Our target is IalB, the invasion associated locus B protein from Alphaproteobacteria. The site we address is built from strands rich in aromatic side chains, bordered by loops and helical stretches. Every structure and binding effect here is computed, and none is measured.

The target's sequence is MRHFTYTFTLLSALLLSWTAEAAGFEFLGPQGDWDVFADKKSNASVCYIASVPSKASHTDKRGDIYVLVTIRKSEGLKDVVSFHQGYPLDKSKDVQVTIGSANFKLFASGETAWTYETKDDQRLVKMMKAGATMNAVGISTRGTKTTDTYSLKGISAAYAAMRNACS

We start from a helical minibinder of 81 residues: MTEIEKVEEELEEMMEEAIEEAKELEDEEDYEELEDELYERFYELVKGFSEPERGPLQVKFAVYMAPIIYYRRQKIKKKSQ

Predicted complex (target, then binder):
Amino acid sequence: MRHFTYTFTLLSALLLSWTAEAAGFEFLGPQGDWDVFADKKSNASVCYIASVPSKASHTDKRGDIYVLVTIRKSEGLKDVVSFHQGYPLDKSKDVQVTIGSANFKLFASGETAWTYETKDDQRLVKMMKAGATMNAVGISTRGTKTTDTYSLKGISAAYAAMRNACS
Amino acid sequence: MTEIEKVEEELEEMMEEAIEEAKELEDEEDYEELEDELYERFYELVKGFSEPERGPLQVKFAVYMAPIIYYRRQKIKKKSQ
Repeated sequence: MRHFTYTFTLLSALLLSWTAEAAGFEFLGPQGDWDVFADKKSNASVCYIASVPSKASHTDKRGDIYVLVTIRKSEGLKDVVSFHQGYPLDKSKDVQVTIGSANFKLFASGETAWTYETKDDQRLVKMMKAGATMNAVGISTRGTKTTDTYSLKGISAAYAAMRNACS
Repeated sequence: MTEIEKVEEELEEMMEEAIEEAKELEDEEDYEELEDELYERFYELVKGFSEPERGPLQVKFAVYMAPIIYYRRQKIKKKSQ
């Protein structure tokens, strides 16, 4: 992982069989630059959509970098958005997420950033479905600033497929 | 059953128990302690596997952490008023 950009469409196709099947989730297909997953249990109860950055900084020093939107039916879980940074986040600093002119502050827990409130997830998903690209800026415990760009191409279709699988 | 499948099941069981615990917690410090414990336990579960083997398990852990954060936000939001 020493490149400025990932070839996400090809990468998604090459990684489908080993990552999706091994974790107890069924891969339901790509939708643009987003992948759709549902648990293998009859009547899927946990589903998510995922994407990797189209452009990421400091990739040679980071673990896996990705964004998830997660549904869990049994708790009535509404679209929980999480940003997985691949490094320990400075808990005193928010991760900043932007889509066009919309800005979101996310709190850090370990290597992951989460919205502060459920309504922020709802607003963030709404903006993701309306936008073209999304940027996430995080700060490590060592003070290193990272900037990642995600494609939002296909997320509306991915989201619909996720909701249908977990209905 | 393979070794990774056993860890996959153990991870799911661990996280389901933690989700039930999260429903009962009251304070931000309690949630932070549970989360820290889960990250440590996850690391111990998967440290013997290669990077390709750990990736799917890491995503599963992240997915199952979502309900815990959901409960944390509901409980902490109530107190921030």

The binder's third helix lies across the site, with the other two at the margins. Each design is compared with the best so far, which we call the baseline. Edited residues always belong to the binder, and the partners they touch belong to the target.

We begin with I69G and Y70T. Ile69 rests against the target's Phe107 and Trp114, and Tyr70 against Leu77. According to the structural model, the pair decreases binding, so we set it aside. Thr70 still reaches Leu77, but Gly69 only grazes the rings. Glycine probably leaves a gap, and it also favors helices poorly.

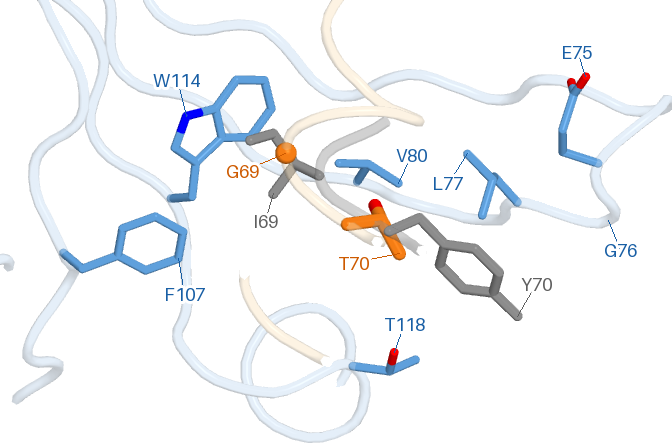
Y70T and I69G near the target's Leu77, Phe107 and Trp114, with old side chains gray, new ones orange and target residues blue. The close-ups each come from a single predicted structure, whose polar contacts are dashed; a bond that most other predictions lack is treated as absent in the text.

Next come G55T and I76R. Gly55 just brushes Asp64, and Ile76 has no lasting partner. With these edits in place, predicted binding rises, and this becomes the baseline. Thr55 hydrogen-bonds to Asp64, while Arg76 lies against Phe107 and Tyr116 and bonds to the latter's backbone. Both put idle positions to work, so either could be responsible.

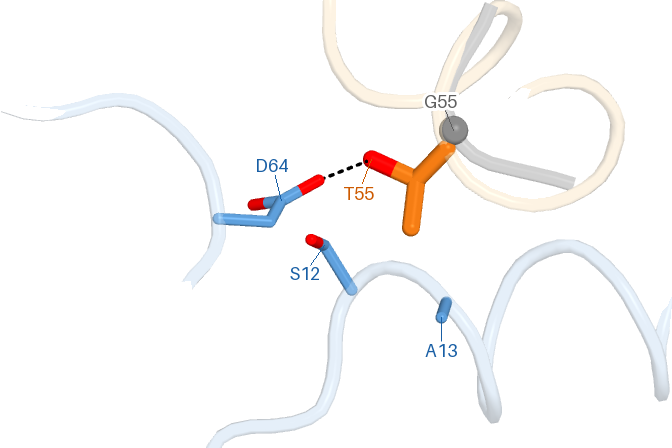
G55T beside the target's Asp64.

Now take D36F and K60M. Asp36 forms a salt bridge with Lys91, while Lys60 touches Ala23 and Phe25 and bonds to the Ala23 backbone. With this pair, the modelled association seems to hold, and the baseline stays. Phe36 finds no partner and Met60 merely touches Ala23, so those polar links look dispensable.

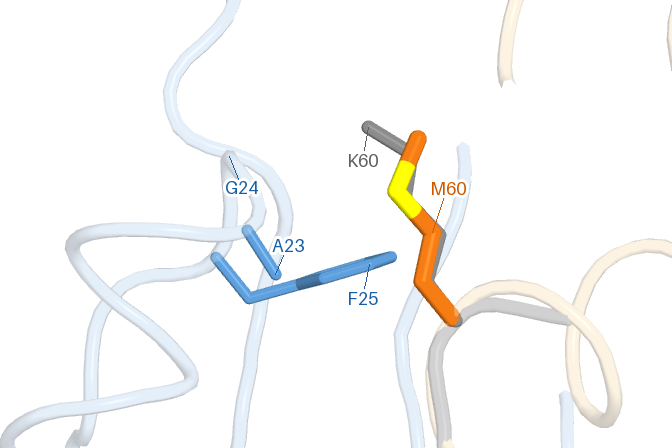
K60M near the target's Ala23 and Phe25.

E16F and E35F replace a salt bridge to the target's Arg72 and a hydrogen bond to Ser109, respectively. Assuming the binder acquires both, the complex is expected to be far less stable, so neither is kept. Phe35 meets Phe107, but Phe16 has no steady contact. One new aromatic contact apparently cannot repay the lost polar ones.

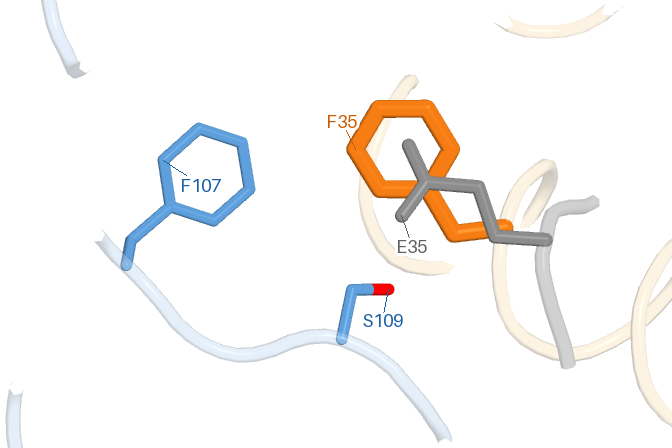
E35F near the target's Phe107 and Ser109.

The following design combines Q58N, P67A and Y70A. Gln58 skims Asp64, Tyr66 and Glu111; Pro67 touches the target's Arg72, Glu75 and Leu77; Tyr70 sits on Leu77. According to the model, these edits increase binding, giving a new baseline. Asn58 remains peripheral, Ala67 keeps Arg72 and Glu75, and Ala70 keeps Leu77. Contacts do not explain the gain, though removing proline may relax the helix.

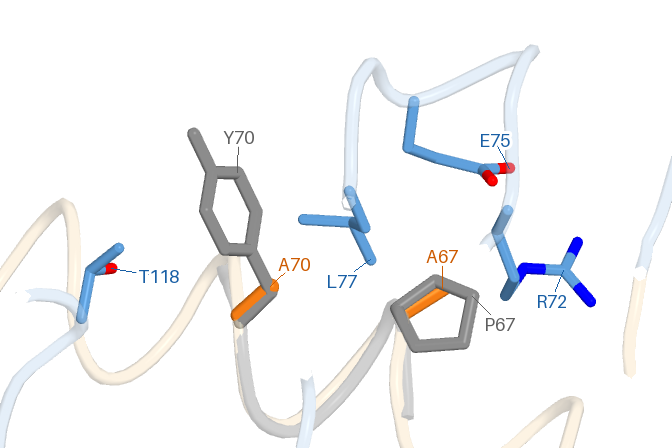
P67A and Y70A near the target's Arg72, Glu75 and Leu77.

Consider Y43K and A62V. Tyr43 has no stable contact here, and Ala62 hardly reaches Tyr66, Leu68, His84 and Trp114. With both in place, computed binding rises, and we carry them forward. Lys43 stays unengaged, but Val62 nestles against Leu68, His84 and Trp114, and the binder's Asn58 now bonds to Tyr66. Valine plausibly fills a hollow, although its effect is not isolated.

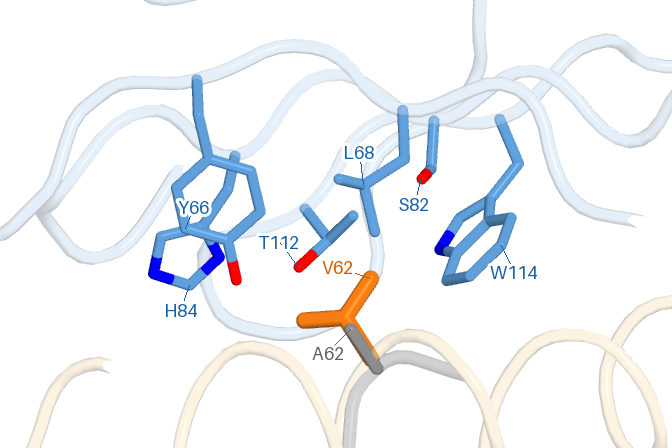
A62V among the target's Leu68, His84 and Trp114.

Then we have I19A, Y71W and R72Y. Ile19 grazes the target's Arg72 and Glu75, Tyr71 leans on Glu75, and the binder's Arg72 on Phe107. With these edits, the predicted association seems to deteriorate, and we discard them. Tyr72 retains Phe107, but Ala19 and Trp71 lose touch, perhaps leaving the Glu75 edge less supported.

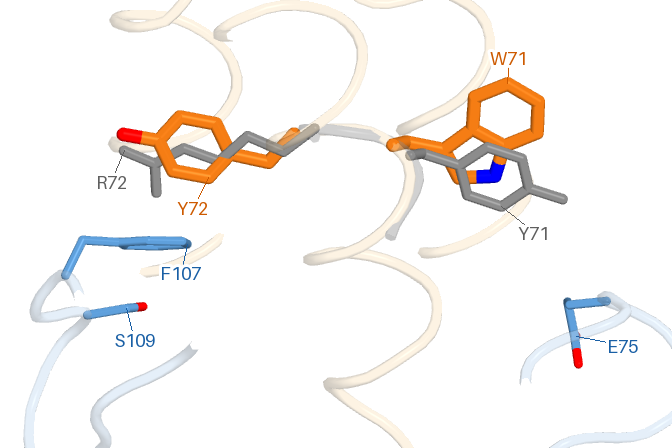
R72Y and Y71W near the target's Phe107 and Glu75.

We turn to Y64L and R73S. Tyr64 scarcely meets the target's Arg72. Arg73 lies along Phe107, Tyr116 and Glu117, bonds to Thr115 and pairs with Asp121. Assuming both edits, the modelled complex is less stable, so the baseline stands. Leu64 remains marginal, and Ser73 makes only a bond to the Tyr116 backbone. Serine may be too short to cover this patch.

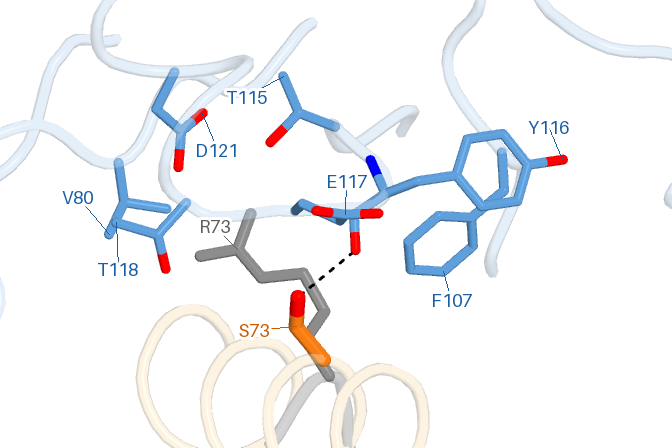
R73S near the target's Thr115, Tyr116, Glu117 and Asp121.

I69F and A70K change the residues facing the Phe107–Trp114 pair and Leu77. According to the model, they sharply decrease binding and are dropped. Phe69 adds Ser109 and Lys70 adds Glu75, yet the binder's Val62 loses His84. The extra bulk may unseat the helix.

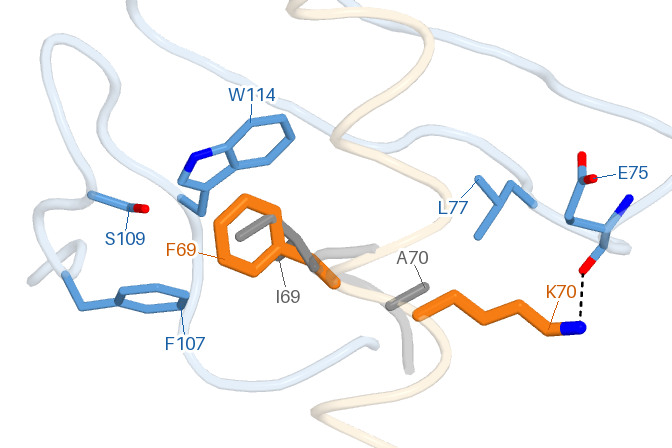
I69F and A70K near the target's Phe107, Trp114, Glu75 and Leu77.

Now for E8Y and E35H. Glu8 touches Ala23 and bonds to the Gly24 backbone, and Glu35 bonds to Ser109. With these in place, predicted binding falls, and we keep neither. His35 preserves its bond, while Tyr8 rests on Ala22 and Ala23 without one. The binder's Lys60 loses its packing there, suggesting that the ring intrudes.

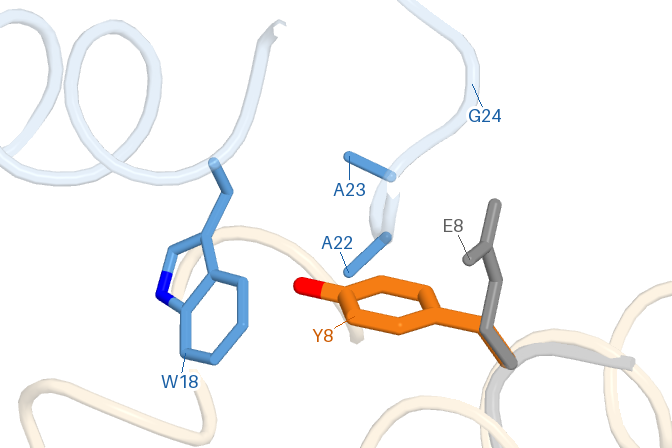
E8Y beside the target's Ala22, Ala23 and Gly24.

In M65A and A66V, both original residues touch Trp114, and Ala66 also meets Val80. With this pair, the computed association seems to hold, leaving the baseline unchanged. Ala65 still reaches Trp114, and Val66 adds the target's Thr70 and Arg72. Either both sizes are tolerated or the effects cancel.

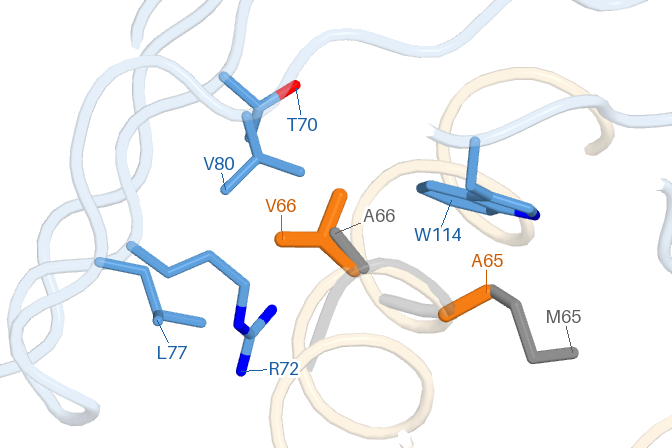
A66V and M65A near the target's Thr70, Val80 and Trp114.

I69V and R73I revisit the contact with Phe107 and Trp114 and the network around Thr115 and Asp121. Assuming the binder acquires them, the complex is predicted to be about as stable as before, so we stay put. Val69 keeps both rings, and Ile73 covers Phe107, Tyr116 and Glu117 without polar bonds. Packing may therefore suffice at 73.

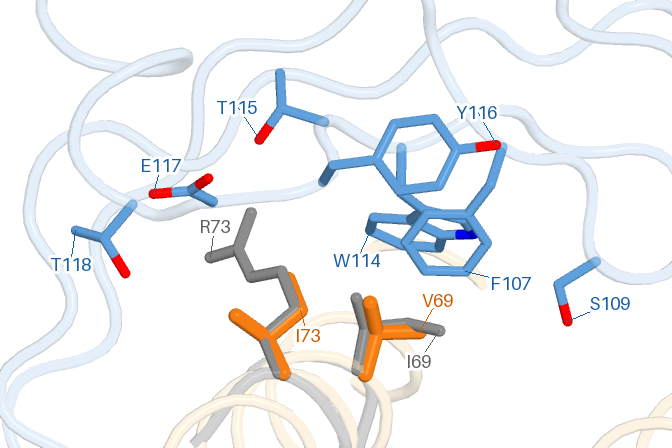
R73I and I69V near the target's Phe107, Trp114, Tyr116 and Glu117.

Next, E8V and I69H alter Glu8, at Ala23 and Gly24, and Ile69, on the two rings. According to the model, they greatly decrease binding, and we leave them behind. Val8 nearly loses contact. His69 keeps the rings and bonds to the Thr115 backbone, which the binder's Arg73 releases. A polar ring may fit this greasy spot poorly.

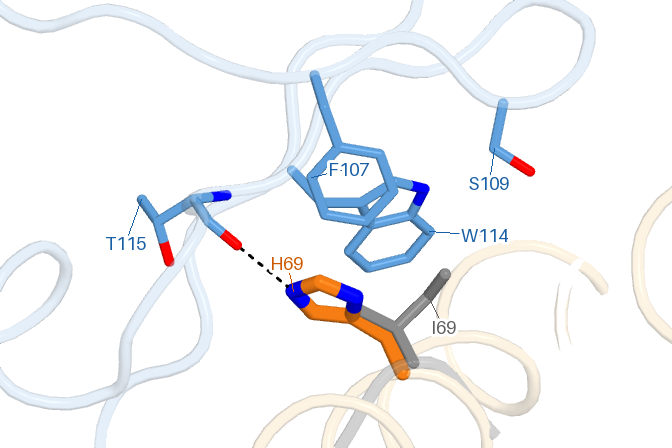
I69H near the target's Phe107, Trp114 and Thr115.

E8A and R73Q again concern the Gly24 bond and the Asp121 salt bridge. With both in place, predicted binding stays about level, and the baseline remains. Ala8 touches only Ala23, while Gln73 bonds to Thr115 and Asp121 and lies on Glu117. Neither original charge seems essential, which points toward histidine as the previous design's problem.

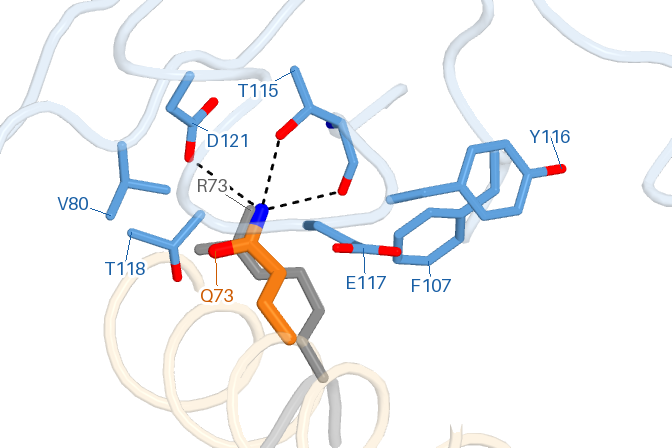
R73Q near the target's Thr115, Glu117 and Asp121.

Take Y39L and V62Q. Tyr39 covers Gly110 and bonds to Glu111, and Val62 sits among Leu68, His84 and Trp114. With these edits, the modelled association seems to hold, and we do not adopt them. Leu39 retains Gly110, and Gln62 touches His84 and bonds to Thr112. That bond, plus a salt bridge from the binder's Lys43 to Glu111, may offset the lost packing.

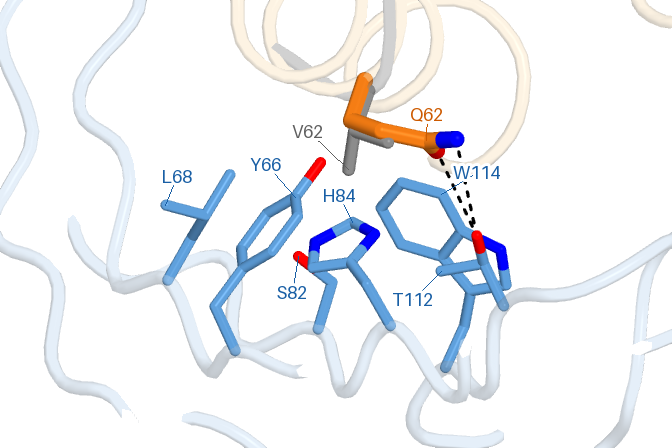
V62Q near the target's His84, Thr112 and Trp114.

K60I and I69Y act on Lys60, at Ala23 and Phe25, and Ile69, at Phe107 and Trp114. Assuming both, the computed complex is much less stable, so they go no further. Ile60 keeps only Ala23. Tyr69 adds backbone bonds to Thr115 and Tyr116, but the binder's Val62 again loses His84. Since methionine at 60 gave up the same contacts harmlessly, ring bulk at 69 is the likelier cause.

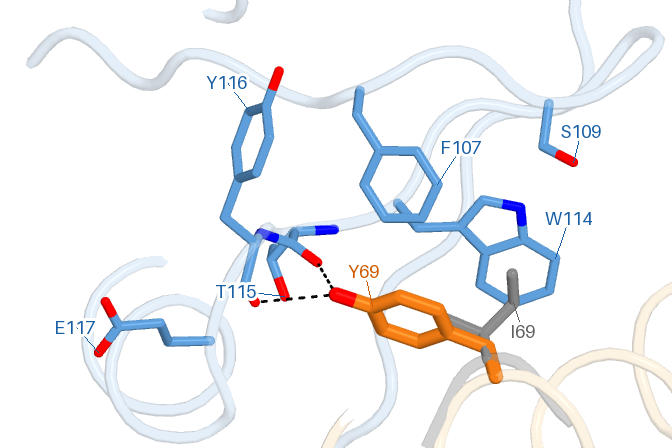
I69Y near the target's Phe107, Trp114, Thr115 and Tyr116.

Here are E35D, K60E and I69L, at residues contacting Ser109, the Ala23–Phe25 stretch and the two rings, respectively. According to the model, the trio strongly decreases binding and is not retained. Asp35 keeps Ser109, Glu60 only Ala23, and Leu69 both rings, but the binder shifts position. Leucine's shape, the shorter acid or the charge reversal could each contribute.

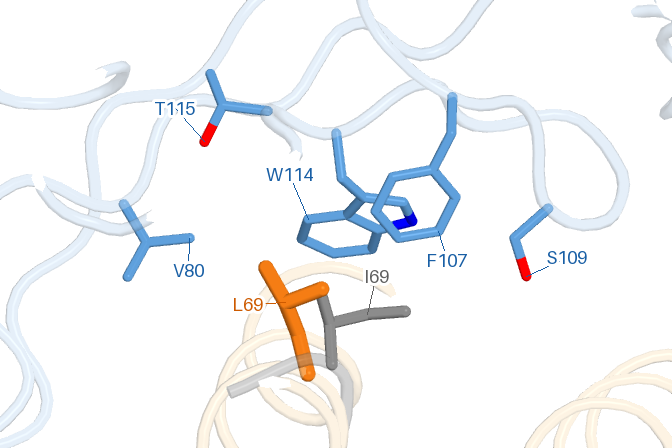
I69L near the target's Phe107 and Trp114.

We also try K60V, A67Q and I69Q. Lys60 meets Ala23 and Phe25, Ala67 the target's Arg72 and Glu75, and Ile69 the rings. With these in place, predicted binding falls, and the baseline survives. Val60 keeps only Ala23, Gln67 hydrogen-bonds to both its partners, and Gln69 stays on the rings. Burying an amide there may cost more than the new bonds return.

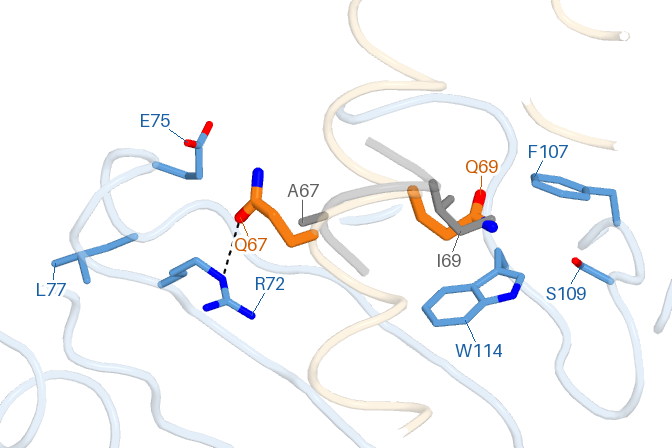
A67Q and I69Q near the target's Arg72, Glu75, Phe107 and Trp114.

The best design overall carries Y43K, G55T, Q58N, A62V, P67A, Y70A and I76R. It is predicted to bind far better than the start, with a confidently modelled interface.

Its sequence is MTEIEKVEEELEEMMEEAIEEAKELEDEEDYEELEDELYERFKELVKGFSEPERTPLNVKFVVYMAAIIAYRRQKRKKKSQ

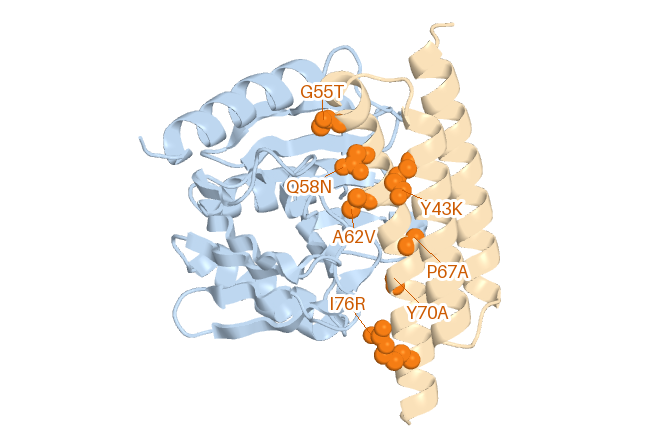
The final complex, with the target pale blue, the binder pale orange and side chains that differ from the start as orange spheres.

So what does this target want? The predictions favor a third helix presenting compact nonpolar side chains: valine at binder positions 59 and 63 against the target's Tyr48, valine at 62 against Leu68, His84 and Trp114, and alanine at 67 and 70. Position 69 appears most selective, preferring isoleucine or valine against Phe107 and Trp114. Every design with glycine, leucine, glutamine or a ring there fares worse, though always alongside other edits.

At the edges, the predictions favor hydrogen-bonding side chains, with the binder's Thr55 at Asp64, Asn58 at Tyr66 and Arg76 at Tyr116. Glu35 is worth keeping, since every design replacing it loses ground. Position 73 accepts arginine, glutamine or isoleucine, while serine looks too small. Above all, the predictions discourage adding bulk at the center, even when it brings new contacts.